# Nanobody design against a gammaproteobacterial globin domain-containing protein

Target sequence: MNTVALFNDSFEKCLHGRYSTFFERFYRNFEQRQPEVRRMFQGTDVQRRYDMFEESILILVDYSANGTASENLERLATLHTSKGATPEMFDEWMDALIQTLREVDPQFDDNAEFAWRDILSTGLEYLKNSARVAIQKSS

Starting nanobody sequence: QVQLQESGGGLVEAGGSLRLSCLGSGLDSNGGNTGWFRQAPGKEREFVASINGINSSTNYADSVKGRFTISRDNAKNTVYLQMSSLKPEDTAVYYCAGRTPDLSVVWGQGTQVTVSS

Predicted complex (target, then binder):
């Protein structure tokens, strides 16, 4: 099965129209992996955080498809580094996302996990590199 | 036709090292990832590491960070998993996965790694 088709199927089943349930479970899982996440998003209302979460995924998908950094991806990188995001936090973000997809979709399998990691990984690496550069400059 | 073949598994003592190879020809040359997954008896298959076919960016599961290194040699159509400081918990069948030019997922048949205490 095509990785794009696997990704789109999971996205439609889990995220589109089901944001509150999925998002609450995702952030619980993410905060368990990285307790600093709670502080990082303090002061942002819940609906805005839902919108930012979905927007982040779509920006990463766009980067994977086009191979060049968009203004939106650069803004996403800057926002996260200004809040102190580390490369490790992006890895934990991906792992929490996969965990949550497996919890909410009984049909989510190893092919789907490969597809999600494959499609999002290059954009995620862009964000991780931006965090590495920011850390080096602050030292 | 794209096919993946794992090799390099075997029995090794705790603290030891082992290098796995994933031979794959015909994988997607347009930036697809090659990854390693593993499955211990009675458990679900889990992600271990991945490497991008063009920019060589890597990702690792937390349980293997600092101990395992993924690398690639395009001339040999091979992706390697160098495993160090092995623990009994690393005992599993190790599978590689890749992306075909038509964006499908392909899996190898697996290679057994057994870490004795």
């Amino acid at each position: 099965m095509n990785t794009v088709a696997l990704f789109n199927d999971s996205f439609e089943k889990c995220l589109h129209g089901r944001y509150s349930t999925f998002f609450e479970r995702f952030y619980r899982n993410f905060e368990q992996r990285q307790p600093e996440v709670r502080r990082m998003f303090q002061g942002t209302d819940v609906q805005r955080r839902y919108d930012m979460f979905e927007e982040s995924i779509l920006i990463l998908v766009d980067y994977s498809a086009n191979g060049t950094a968009s203004e939106n991806l650069e803004r996403l990188a800057t926002l996260h580094t200004s809040k102190g995001a580390t490369p490790e936090m992006f890895d934990e973000w991906m792992d929490a996302l996969i965990q949550t997809l497996r919890e909410v979709d009984p049909q989510f399998d190893d092919n789907a996990e490969f597809a999600w990691r494959d499609i999002l990984s290059t954009g995620l690496e862009y964000l991780k590199n931006s965090a590495r550069v920011a850390i080096q400059k602050s030292s | 036709q794209v096919q993946l073949q794992e090799s390099g598994g075997g029995l090794v003592e705790a603290g030891g090292s082992l290098r796995l190879s994933c031979l794959g020809s015909g994988l997607d040359s347009n930036g697809g990832n090659t990854g390693w997954f593993r499955q211990a008896p009675g458990k679900e298959r889990e992600f271990v590491a991945s490497i991008n076919g063009i920019n060589s960016s890597t990702n690792y599961a937390d349980s293997v960070k600092g101990r395992f290194t993924i690398s690639r040699d395009n001339a040999k159509n091979t992706v390697y998993l160098q495993m160090s400081s092995l623990k009994p918990e690393d005992t599993a069948v190790y599978y590689c996965a890749g992306r075909t030019p038509d964006l499908s997922v392909v899996w190898g048949q697996g290679t057994q790694v057994t870490v004795s205490s």

The site combines the target's N-terminus with a helical face running from Asp110 to Asn129. Initially, the nanobody's CDR3 meets target Asn2, Thr3, Phe114 and Asp118, CDR1 meets Asp118 and Ser121, and CDR2 reaches Glu125 and Lys128. Framework side chains lie against target Asp110, Phe114 and Arg117.

All structures and binding outcomes here are computed predictions, and none comes from an experiment. Numbering is sequential along each chain and follows no antibody scheme. Each round makes replacements in the working design, the best nanobody so far, and is judged against it.

1. L103V+V105G sends computed binding sharply down. Binder Leu103 originally rests on target Asn2 and hydrogen-bonds through its backbone to Thr3, while binder Val105 lies against target Phe114. The variant has no reliable placement. Glycine may cost both hydrophobic contact and loop rigidity, though the two replacements cannot be separated.

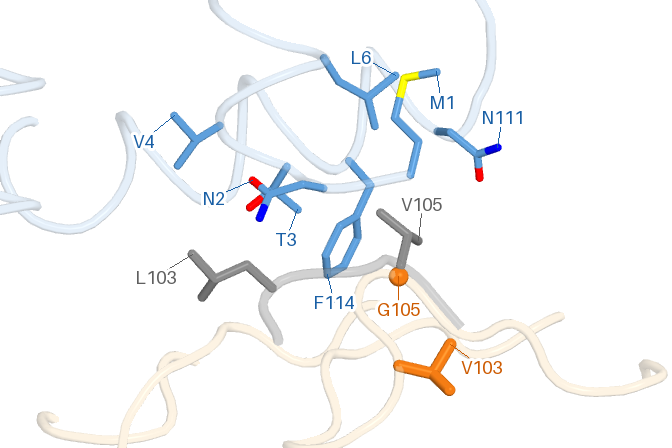
L103V+V105G overlaid on the earlier pose near target Asn2, Thr3 and Phe114, with old side chains gray, new ones orange and target residues blue. Only one of the repeated predictions is pictured each time, with dashes for its possible hydrogen bonds; some don't hold up in repeat predictions, and the text doesn't count them.

2. L103Q+V105E is a far poorer predicted binder, so the starting design stays. The same hydrophobic pair becomes polar, and no dependable complex emerges. Burying a carboxylate against target Phe114 is one plausible penalty.

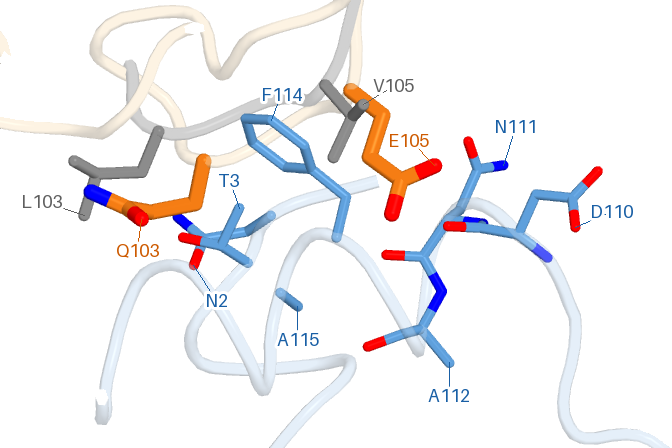
L103Q+V105E overlaid on the earlier pose near target Asn2, Thr3 and Phe114.

3. S104N is predicted to boost binding and enters the working design. Serine only grazes target Met1 and Asn2, whereas the longer asparagine rests against Met1 and hydrogen-bonds to the Asn2 backbone. Binder Asn33 and Arg99 also gain contact with target Phe114. These gains apparently outweigh the loss of Asn33's side-chain hydrogen bonds to target Asp118 and of binder Lys65's salt bridge to target Asp91.

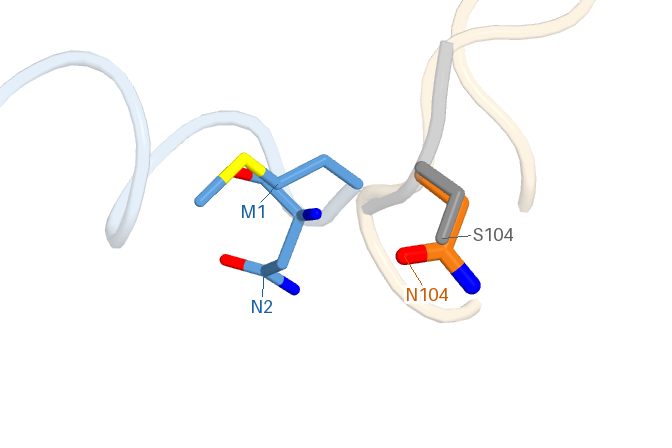
S104N beside target Met1 and Asn2.

4. N33K+G98D+R99V is predicted to be very harmful. In the working design, Asn33 hydrogen-bonds to target Ser121, Gly98 skims target Phe114, and Arg99 forms a salt bridge with target Asp118. The variant's position is uncertain, but removing that charge pair or putting aspartate beside the aromatic ring could each contribute.

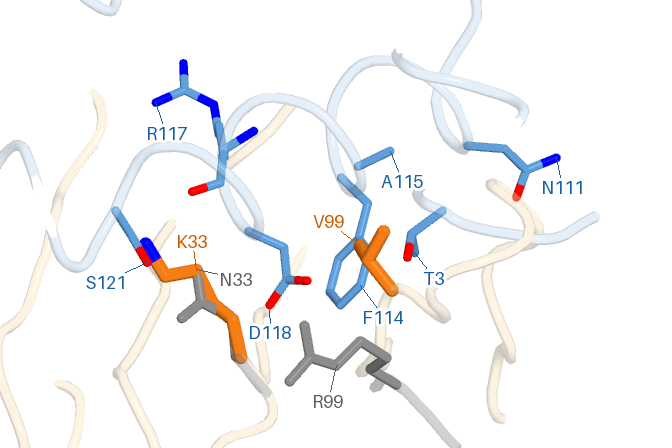
N33K and R99V overlaid on the earlier pose near target Phe114, Asp118 and Ser121.

5. N55F+V105I leaves computed binding about level and is not kept. Phenylalanine lies against target Thr122 and Glu125, which asparagine scarcely reaches. Isoleucine retains valine's contacts and adds target Thr3 and Asn111, while binder Asn33 loses target Phe114. The extra contact brings no evident net benefit.

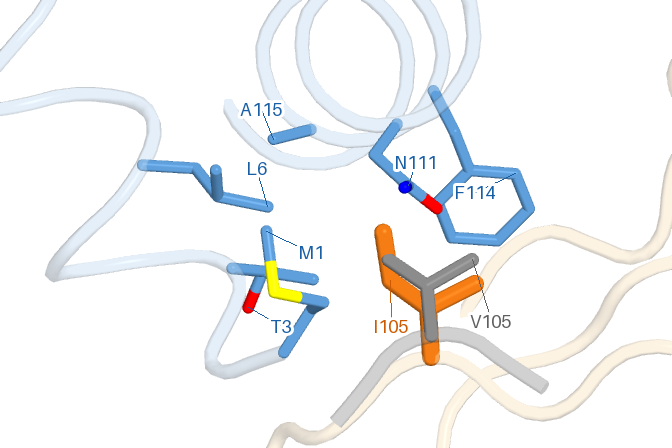
V105I among target Met1, Thr3, Asn111 and Phe114.

6. With N55S+N104G, computed binding goes down steeply. Position 55 slips from marginal contact to nothing persistent. Glycine gives up the hydrogen bond to target Asn2 and most contact with Met1, and binder Arg99 fits less closely against target Asp118. Given round 3, a looser hold on the N-terminus seems the likelier cause.

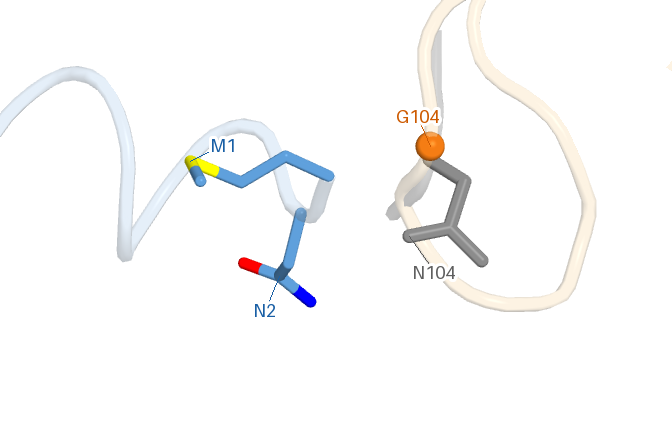
N104G beside target Met1 and Asn2.

7. N33I+S57G is a better predicted binder and becomes the working design. Isoleucine drops the hydrogen bond to target Ser121 but keeps the backbone bond to Asp118, and touches Arg117 as well as Phe114 and Asp118. A branched hydrocarbon may suit the ring and the aliphatic stems of these residues. Glycine largely releases target Glu125, and binder Asn52 gains a hydrogen bond to target Thr122. Either replacement could account for the gain.

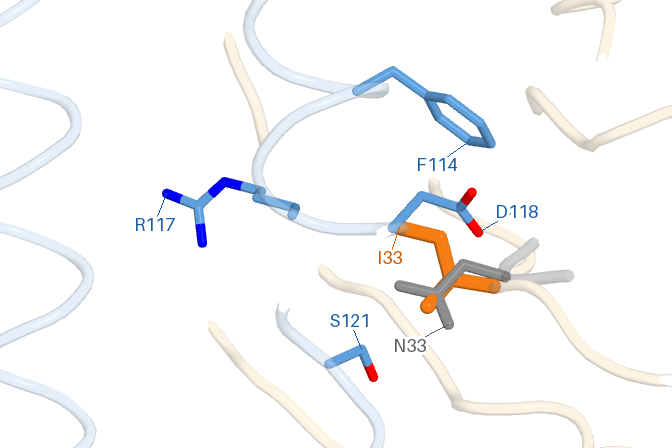
N33I among target Phe114, Arg117, Asp118 and Ser121.

8. I54R+N55F+R99K is predicted to be helpful, and all three carry forward. Where isoleucine only brushes target Thr122, arginine lies along it and hydrogen-bonds to the Gly67 backbone. Phenylalanine adds target Thr122 to asparagine's contact with Glu125. Lysine preserves the contacts of binder Arg99, including the salt bridge to target Asp118. The new contacts point toward CDR2, but no replacement is tested alone.

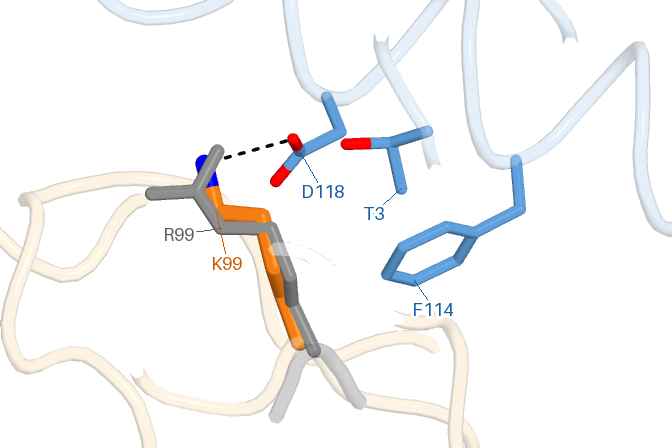
R99K beside target Thr3, Phe114 and Asp118.

9. F55Y+G57R is predicted to diminish binding greatly. Beforehand, binder Phe55 covers target Thr122 and Glu125, with binder Gly57 just within reach of the latter. No convincing arrangement is found afterward. The arginine may crowd the loop despite its complementary charge, or the added hydroxyl may fit badly.

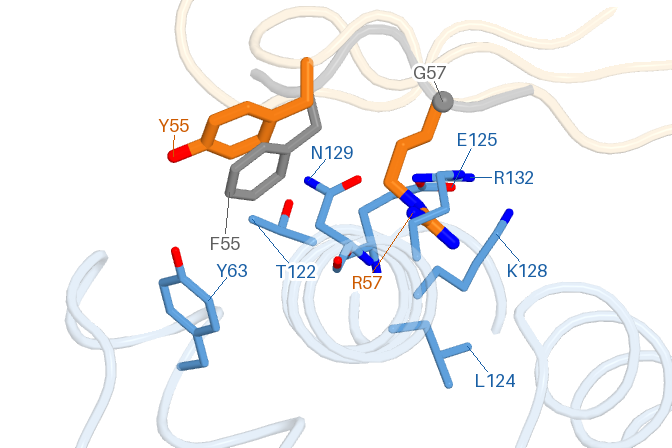
F55Y+G57R overlaid on the earlier pose near target Thr122, Glu125 and Lys128.

10. G57P gives a much poorer predicted binder that cannot be placed with confidence. Glycine has only a glancing contact with target Glu125 to lose, which suggests that proline's constrained backbone distorts CDR2.

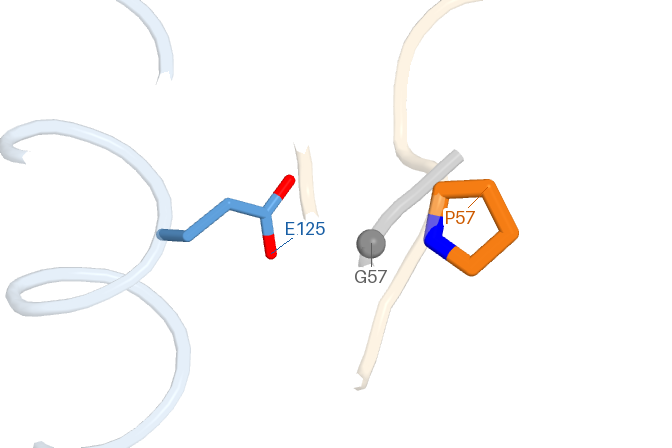
G57P overlaid on the earlier pose near target Glu125.

11. T58S is predicted to be harmless but offers no gain, so threonine stays. Both residues merely skirt target Glu125 and Lys128, and serine also grazes Asp91. Threonine's methyl group appears to contribute little.

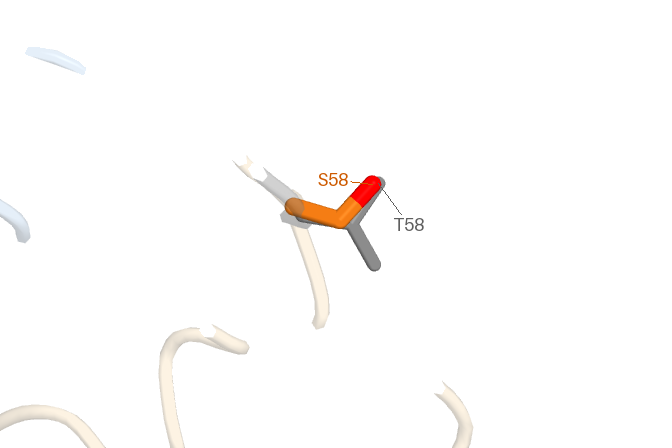
T58S, with no target residue near enough to draw.

12. I33Y lowers computed binding. Tyrosine retains contact with target Phe114, Arg117 and Asp118 and adds Ser121, but the backbone hydrogen bond to Asp118 disappears. Binder Phe37 also loses target Asp110. The larger ring may push the binder slightly out of register.

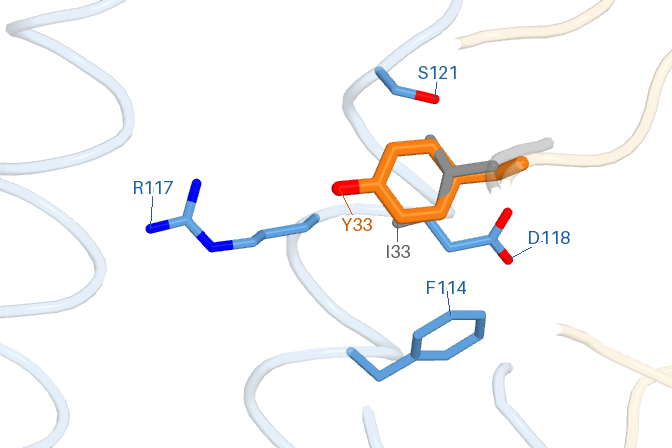
I33Y among target Phe114, Arg117, Asp118 and Ser121.

13. G35I makes little difference to predicted binding and is set aside. Isoleucine reaches target Phe114 and Arg117, where glycine makes no lasting contact. However, binder Phe37 loses target Asp110 and Phe114, so one hydrophobic contact may simply displace another.

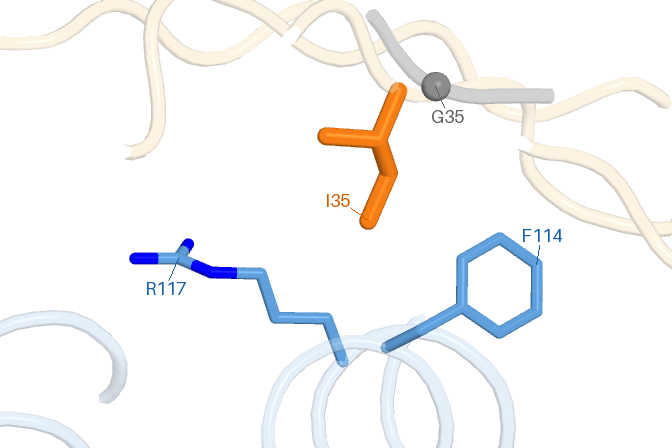
G35I beside target Phe114 and Arg117.

14. N52R+N59Y+D102I is predicted to be severely harmful. All three original residues make hydrogen bonds: Asn52 to target Ser121 and Thr122, Asn59 to target Asp91, and Asp102, through its backbone, to target Asn2. Bulkier side chains may disrupt these, but without a trustworthy model of the complex the cause stays open.

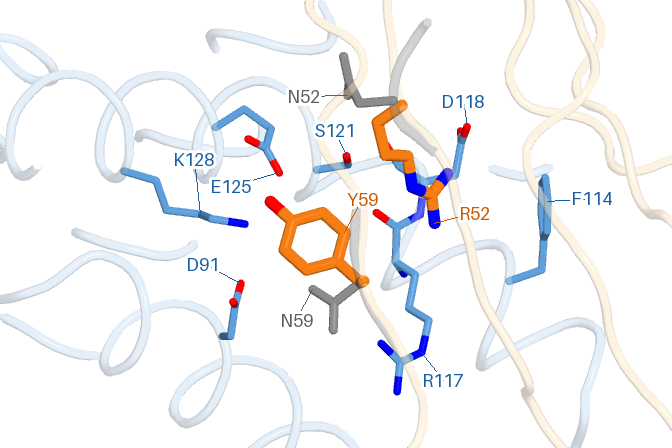
N52R and N59Y overlaid on the earlier pose near target Asp91, Ser121 and Glu125.

15. After A97G, computed binding is essentially unchanged, and alanine stays. Removing the methyl group loosens this position's contact with target Phe114, but binder Trp107 now meets that ring and may compensate.

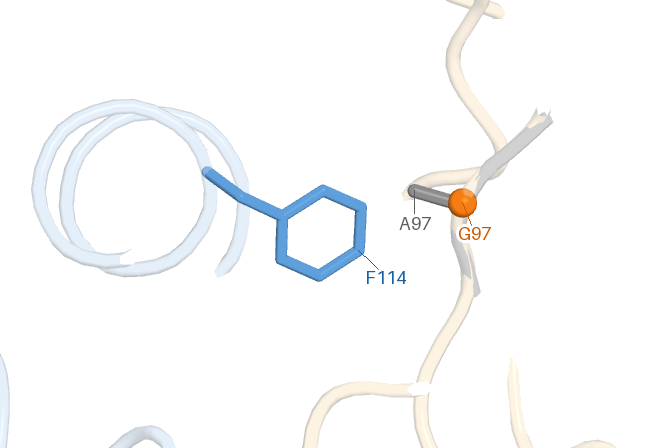
A97G beside target Phe114.

16. F55D+V105I is predicted to be roughly neutral and is not adopted. Aspartate keeps contact with target Glu125 but loses Thr122, and binder Asn52 loses its hydrogen bond to that threonine and its contact with the glutamate. Isoleucine again adds target Thr3 and Asn111. The effects may cancel, or both may be small.

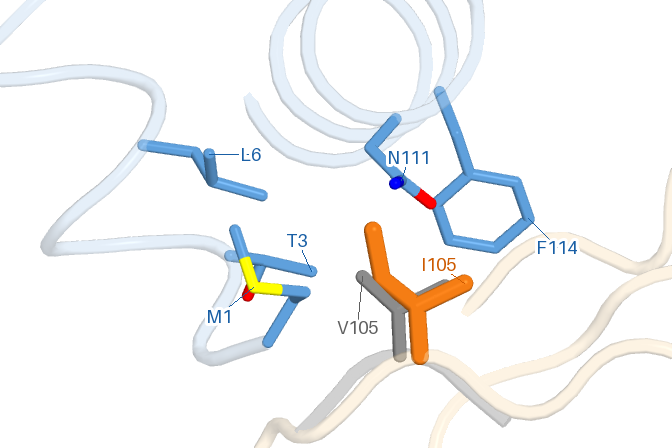
V105I among target Met1, Thr3, Asn111 and Phe114.

The best design overall comes from round 8 and carries N33I+I54R+N55F+S57G+R99K+S104N. It is a far better predicted binder than the starting nanobody, and its interface is modelled with confidence.

Final sequence: QVQLQESGGGLVEAGGSLRLSCLGSGLDSNGGITGWFRQAPGKEREFVASINGRFSGTNYADSVKGRFTISRDNAKNTVYLQMSSLKPEDTAVYYCAGKTPDLNVVWGQGTQVTVSS

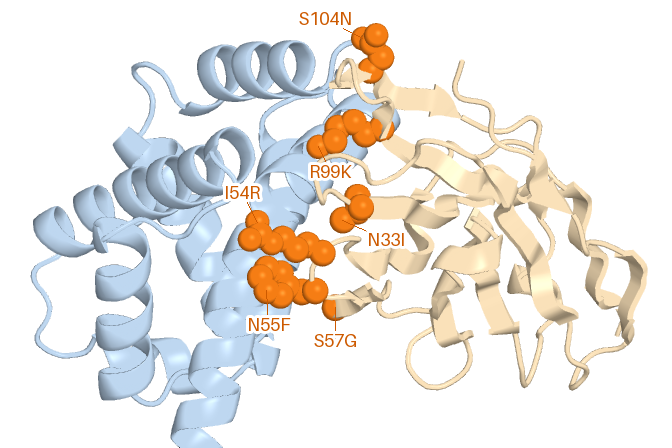
The final complex, with the target pale blue, the binder pale orange and side chains that differ from the start as orange spheres.

The predictions favor a binder that surrounds target Phe114 with hydrophobic side chains, here Ile33, Phe37 and Val105, and sets a positive residue at position 99 against target Asp118. Branched aliphatic residues suit positions 33 and 105. At the target's N-terminus, they favor hydrogen bonds from the CDR3 backbone, supported by asparagine at 104. Binder Arg45 and Trp107 meet target Asp110 and Asn111, though neither is varied.

Around target Thr122 and Glu125, the favored CDR2 combines Asn52, Arg54, Phe55 and a small residue at 57, with phenylalanine apparently dispensable. The clearest things to avoid are proline at 57 and tyrosine at 33. Combined replacements also argue, less directly, against glycine at 104, glycine or glutamate at 105, losing the charge at 99, and bulky residues at 52, 57 and 59. Added contact alone, as at position 35, does not ensure better predicted binding.